# Side-chain preferences of a minibinder against a Bacillales sigma24 homolog

The target was a specialized sigma subunit of DNA-directed RNA polymerase, a sigma24 homolog from Bacillales, possibly represented by a single domain. Such subunits direct the polymerase to particular promoters.

Target sequence: MNNKKEHLAFKAIHGDKLAFEELLKGEGEKLYKIAFLHMQNKEDTLDVLQEATCKAYLAIGQLKEPAYFSTWLIKILIRSAYKELERKKKLITLPEETITYILESNQVEEPTFDLTESLATLKPEYKNAILLFYYYDLPIRTIAASMGKPSSTIKTYLRRAKLELKQKLGDDYYAQRFT

Starting sequence of the 94-residue binder: MSEEVRALEELLRVLRRARRIAERGDSMEAYVLAGQAYQRTLDRLRRSGSRGAEAAVRRQRKGRLVRSMLAGEPAVEAIRAFERDVERELERLR

The site lay on target helices. It comprised a largely nonpolar surface (Phe20, Leu24, Leu46, Leu49, Cys54, Tyr57 and Leu58), bordered by Lys17 and Glu21, and a polar stretch containing Glu43, Asp44, Asp47, Gln50 and Glu51, with Glu84 and Arg87 nearby.

All structures and binding outcomes described here were computed predictions, and none was measured experimentally. Every mutation was in the binder, and each variant was built on and compared with the incumbent, the best design up to that point.

## Helix 2 and the edges of the site

Gln39Asp replaced a helix 2 residue that grazed target Glu51. The variant ranked worse, and the starting design was retained. The binder could no longer be placed reliably on the target, possibly because the new carboxylate was repelled by the acidic surface.

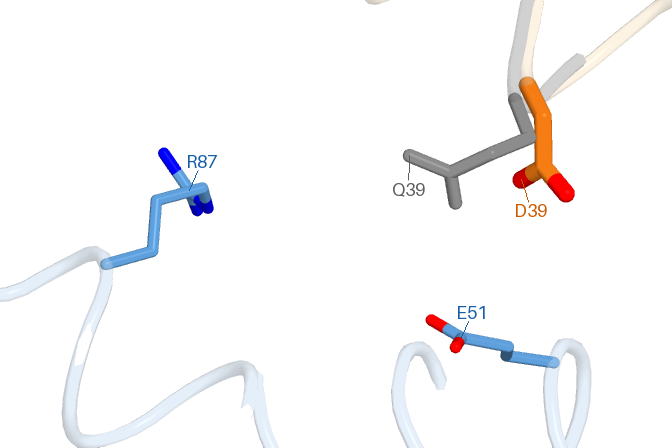
Gln39Asp near target Glu51 and Arg87, with the old side chain gray, the new one orange and target residues blue, as in all close-ups. Here and below, any dashes link polar atoms that lie close in one sampled model; the text goes by what most predictions agree on, which may be fewer bonds.

Tyr38Asn removed a helix 2 ring that lay against target Gln50 and hydrogen-bonded to Asp47. The change was predicted to be harmless but offered no gain and was not kept. Asparagine only brushed Gln50, and binder Val66 lost contact with target Leu49. The tyrosine's interactions apparently mattered little in this background.

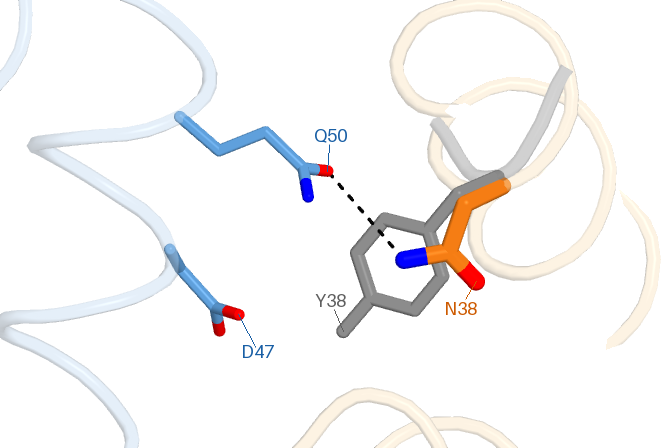
Tyr38Asn with target Asp47 and Gln50.

Ser27Asn altered a helix 2 position that had no persistent contact with the target. The calculation favored this variant, which became the incumbent. Asparagine made light contact with target Glu21, suggesting that its longer polar side chain could reach a carboxylate that serine could not.

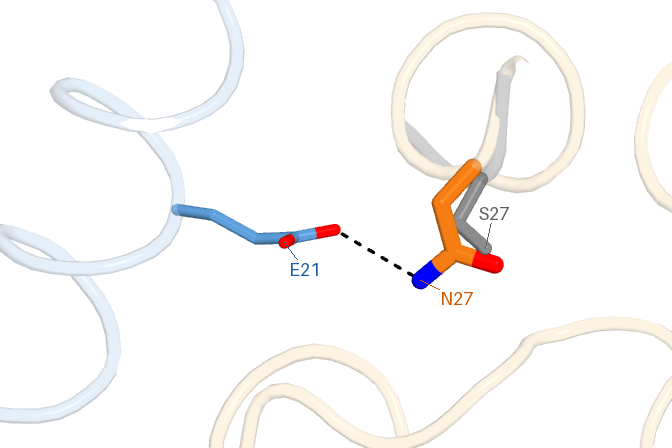
Ser27Asn beside target Glu21.

Tyr31Thr/Leu70Lys changed two helices together. Tyr31, in helix 2, had skimmed target Gln50, while Leu70, in helix 4, had rested against target Leu24 and Gly28. The pair was strongly disfavored and was discarded, and no dependable bound arrangement emerged. Removing an aromatic ring or placing a charge against a nonpolar surface could each have been costly, but the two effects were not separated.

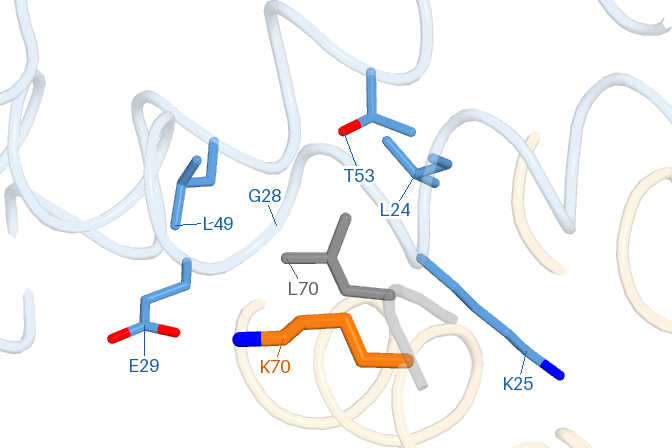
Leu70Lys among target Leu24, Gly28, Leu49 and neighboring residues.

Arg46Lys exchanged one positive side chain for another in helix 2, where arginine lay against target Arg87 despite their like charges. The modelled interface deteriorated, so arginine stayed. Lysine sat close to the positive charges of both target Arg87 and Lys88. Flat guanidinium groups can stack on one another, and lysine may have kept the repulsion without that compensation.

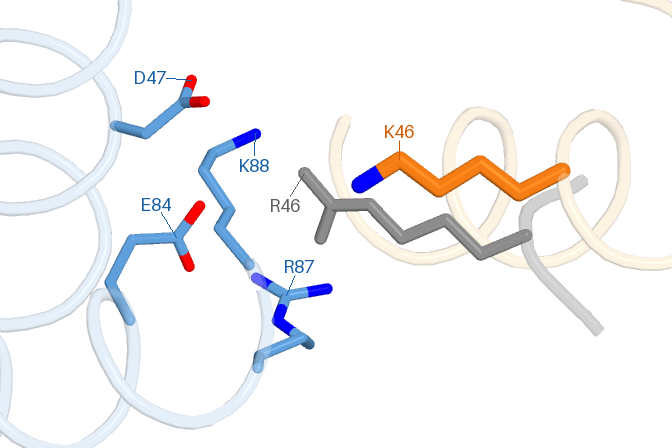
Arg46Lys with target Asp47, Glu84, Arg87 and Lys88.

Asn27Thr substituted a β-branched residue for the asparagine that lightly touched target Glu21. It was inferior by the score and was dropped. Threonine actually made fuller contact with Glu21, so the amount of contact did not explain the result. An amide may simply have been the better partner for this carboxylate.

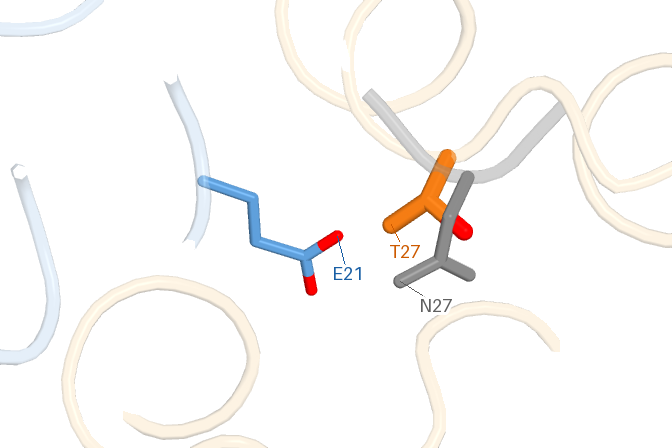
Asn27Thr beside target Glu21.

Arg46Tyr put an uncharged aromatic ring in place of the arginine adjoining target Arg87. The mutation was predicted to be harmful and was not adopted. Tyrosine found no lasting partner on the target, suggesting that relief from like-charge repulsion did not repay the lost contact.

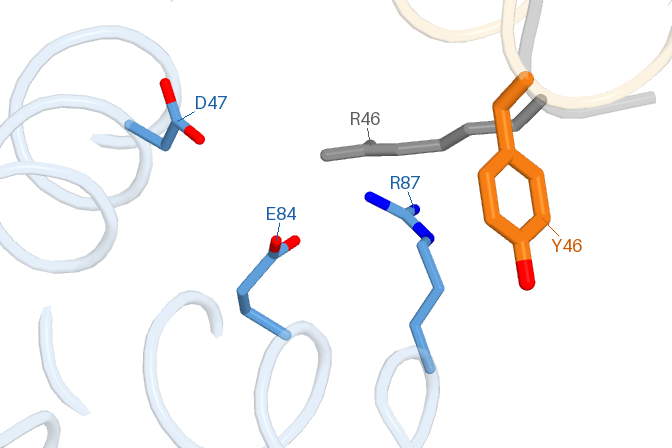
Arg46Tyr near target Asp47, Glu84 and Arg87.

## The central surface and its polar borders

Asn27Tyr/Val66Thr combined an enlargement at the marginal contact with target Glu21 and a polar substitution in helix 4, where valine nestled against target Leu46, Leu49 and Gln50. This variant ranked far worse and was rejected. Tyrosine still only grazed Glu21. Threonine kept the Leu46 contact and hydrogen-bonded to Gln50 but lost Leu49, while binder Leu70 left target Gly28. Poorer nonpolar packing was a plausible cause, although neither mutation was tested alone.

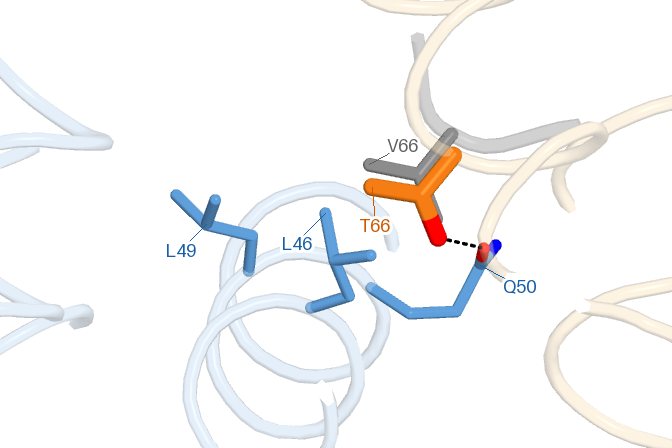
Val66Thr with target Leu46, Leu49 and Gln50.

Gln39Lys introduced a positive charge where glutamine, in the incumbent, lightly met target Asp47, Gln50 and Glu51. The ranking was essentially unchanged, and glutamine was retained. Lysine kept only a glancing contact with Glu51 and formed no salt bridge, which may explain why charge complementarity brought no benefit.

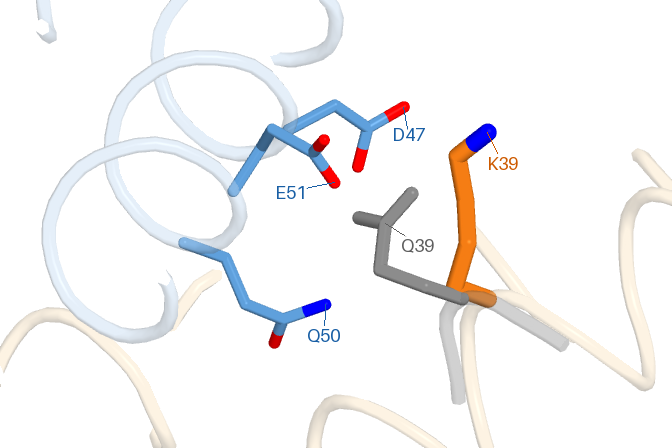
Gln39Lys facing target Asp47, Gln50 and Glu51.

Met28Ile replaced a flexible helix 2 side chain seated against target Phe20, Glu21 and Tyr57. The modelled interface improved, and the mutation was carried forward. Isoleucine preserved those contacts, added target Lys17 and made a backbone hydrogen bond to Glu21. Binder Asp26 also came against Lys17, and binder Tyr31 against target Gln50. The more compact hydrophobic side chain may have let this end of the helix settle closer.

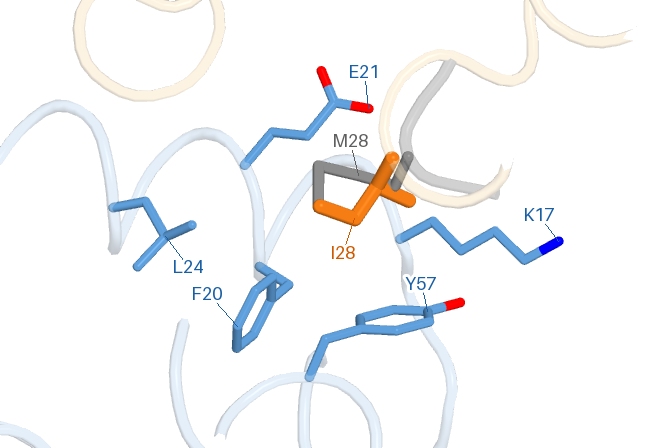
Met28Ile among target Lys17, Phe20, Glu21, Leu24 and Tyr57.

Arg46Trp placed a large indole where arginine contacted target Arg87 and, in this incumbent's model, formed a salt bridge with target Glu84. The calculation disfavored it, leaving the incumbent in place. Tryptophan scarcely reached Arg87, the salt bridge disappeared, and binder Tyr31 drew away from target Gln50. A broad, flat ring was evidently not enough to replace the guanidinium.

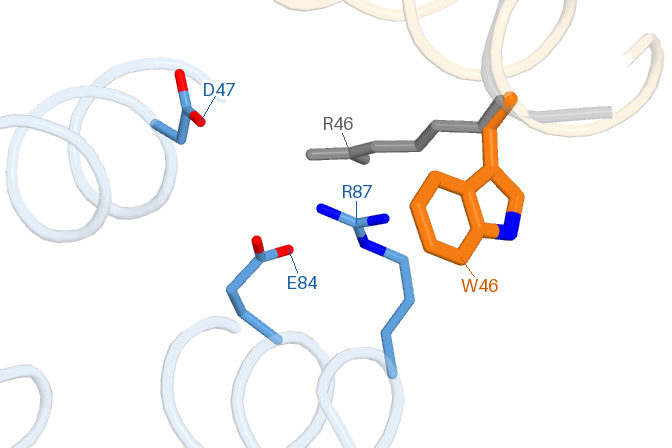
Arg46Trp with target Asp47, Glu84 and Arg87.

## Helices 2 and 3 at the acidic patch

Arg58Leu removed a helix 3 charge that formed salt bridges with target Glu43, Asp44 and Asp47 while lying near target Lys88. The variant was markedly inferior by the score and was discarded. Leucine made no sustained target contact. Binder Arg59 took up salt bridges to Asp44 and Asp47, and binder Gln36 met target Cys54, but binder Asp26, Glu29 and Tyr31 lost interactions with target Lys17, Tyr57 and Gln50, respectively. Arg58 thus appeared to help position the whole binder, a role that its neighbor could not fill.

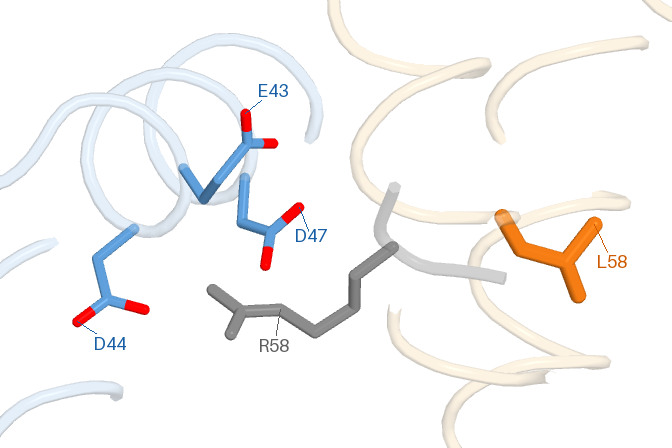
Arg58Leu opposite target Glu43, Asp44 and Asp47.

Gln39Glu preserved side-chain shape but added a negative charge at the loose contact with target Asp47, Gln50 and Glu51. It was predicted to be very harmful and was not kept. Glutamate still brushed Asp47 and Gln50, but farther away, binder Asp26 and Glu29 lost their packing against target Lys17, and Glu29 also against Tyr57. With aspartate also disfavored and lysine tolerated, repulsion from the acidic patch was the likeliest explanation.

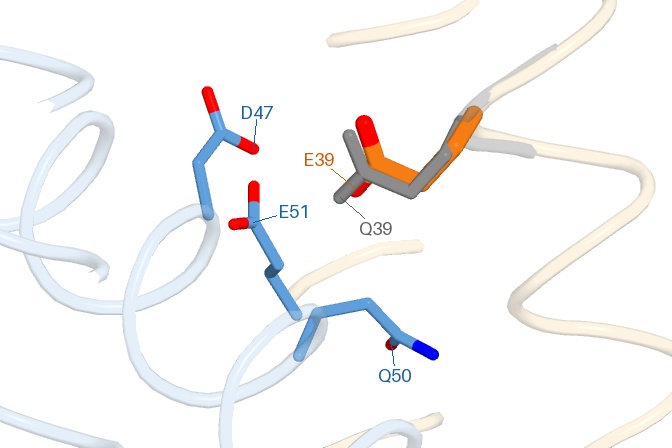
Gln39Glu facing target Asp47, Gln50 and Glu51.

## Helices 3 and 4 and the adjoining contacts

Ala56Ser/Met69Ile altered a helix 3 alanine with no regular target contact and a helix 4 methionine that, in the incumbent, only skimmed target Leu24. The pair ranked better and became the incumbent. Serine likewise made no consistent contact, and isoleucine lightly touched target Glu21 and Leu24. Binder Asn27 now lay against Glu21 and hydrogen-bonded to it, although binder Tyr31 lost its packing with target Gln50. The gain may have come indirectly through Asn27 and could not be assigned to either mutation.

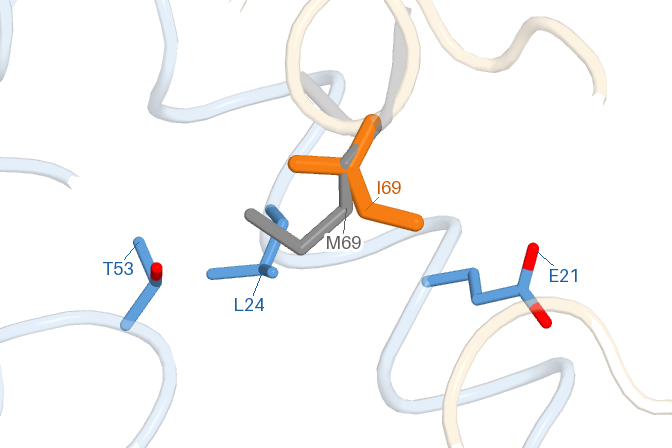
Met69Ile near target Glu21, Leu24 and Thr53.

Val66His introduced a larger, polar ring at the helix 4 contact with target Leu46, Leu49 and Gln50. The modelled interface deteriorated, and valine was retained. Histidine contacted both leucines but not Gln50. Binder Arg61 gained contact with Leu46, while binder Tyr31 moved against Gln50, giving up its hydrogen bond to target Thr53 and its contact with Cys54. Taken with the threonine-containing variant, this suggested a preference for a small nonpolar residue.

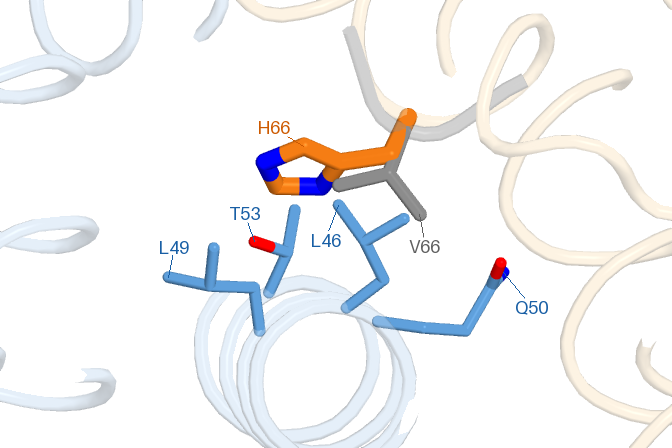
Val66His with target Leu46, Leu49, Gln50 and Thr53.

Arg46Gln substituted a neutral amide for the arginine resting against target Arg87. This variant was disfavored and was set aside. Glutamine made only slight contact with Arg87, and binder Tyr38 no longer lay against target Asp47. Positive, aromatic and neutral polar replacements had all ranked below arginine, consistent with a need for its particular reach and guanidinium group.

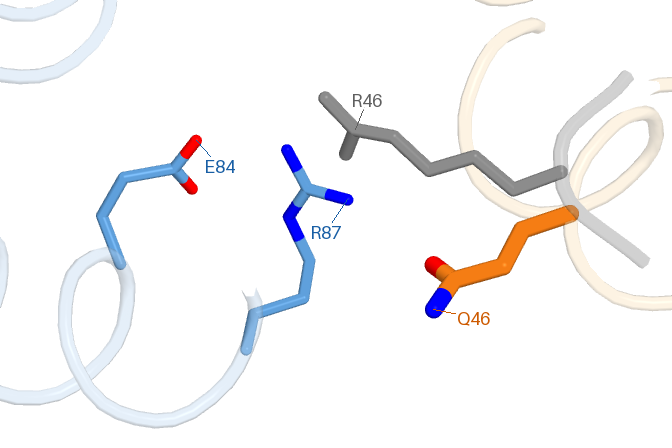
Arg46Gln near target Glu84 and Arg87.

Arg61Phe removed a helix 3 side chain that formed a salt bridge with target Asp47 and a hydrogen bond with Gln50. The calculation showed no clear preference, so the incumbent stood. Phenylalanine lay against Gln50, which also gained packing and a hydrogen bond from binder Tyr31 and a hydrogen bond from the backbone of binder Val66. These interactions may have offset the lost salt bridge.

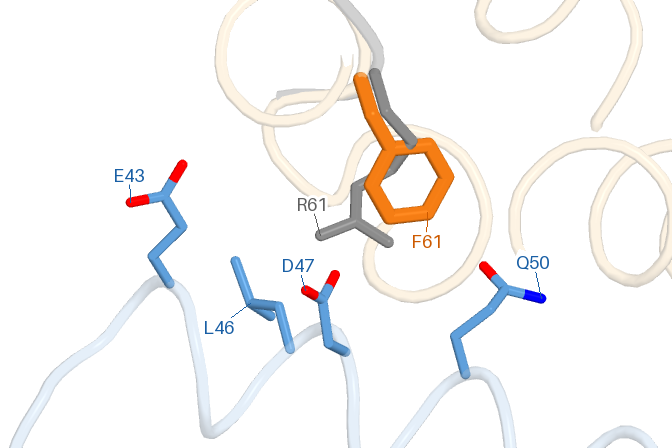
Arg61Phe with target Glu43, Leu46, Asp47 and Gln50.

Lys62Gln neutralized a loop residue that had adjoined target Glu43 in the starting design but had no stable contact in the incumbent. The mutation was predicted to be harmless, without being helpful, and was not adopted. Glutamine also stayed clear of the target, which probably accounted for the lack of effect.

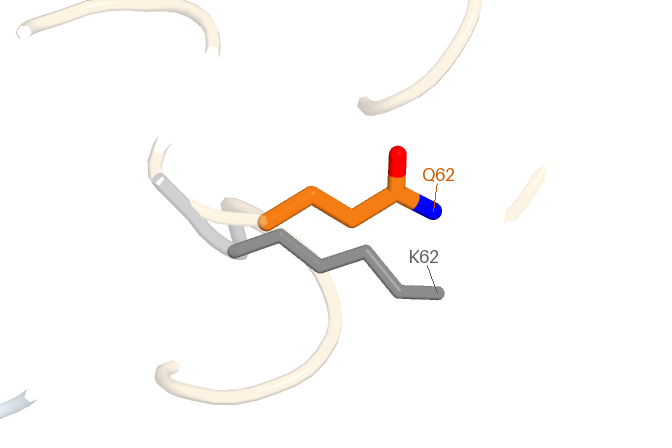
Lys62Gln, with no target residue close enough to be drawn.

## The resulting design

The best design carried Ser27Asn/Met28Ile/Ala56Ser/Met69Ile. It ranked far better than the starting design, and its interface was predicted with confidence.

Final binder sequence: MSEEVRALEELLRVLRRARRIAERGDNIEAYVLAGQAYQRTLDRLRRSGSRGAEASVRRQRKGRLVRSILAGEPAVEAIRAFERDVERELERLR

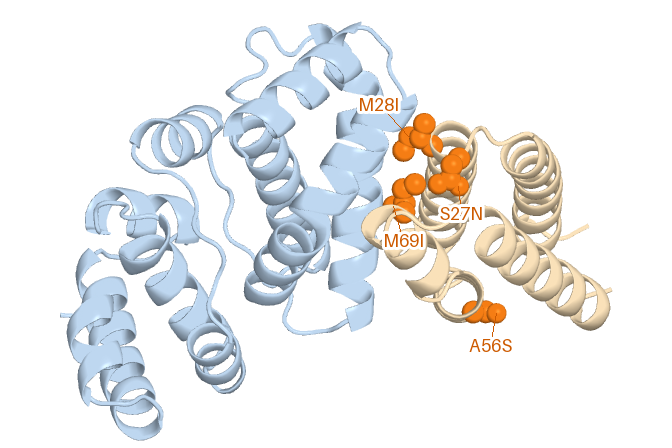
The whole final complex, with the target pale blue, the binder pale orange and side chains that differ from the start as orange spheres.

## Side-chain requirements of the site

The predictions favored nonpolar packing across the target helices, flanked by well-placed polar contacts. Binder position 28 preferred isoleucine to methionine against target Phe20 and Tyr57, and position 27 did best with asparagine beside target Glu21. Binder Asp26 and Glu29 formed salt bridges with target Lys17, and Val32 covered target Cys54, Tyr57 and Leu58, although these three binder positions were never varied.

At target Leu46 and Leu49, the calculations supported a small hydrophobic residue at binder position 66. Binder Tyr31, contacting target Thr53 and Cys54, and binder Leu70, contacting target Gly28 and Leu49, appeared worth preserving, with the caveat that they were only mutated together. The benefit of Ser56 and Ile69 was likewise seen only as a pair.

The acidic patch around target Glu43, Asp44 and Asp47 favored arginine at binder position 58, and arginine at position 46 outranked every replacement despite facing target Arg87. Binder positions 38, 61 and 62 each tolerated the one substitution tried. Overall, the predictions argued against a negative charge at position 39, the loss of Arg46 or Arg58, and polar substitutions in the helix 4 contact with the target's leucines.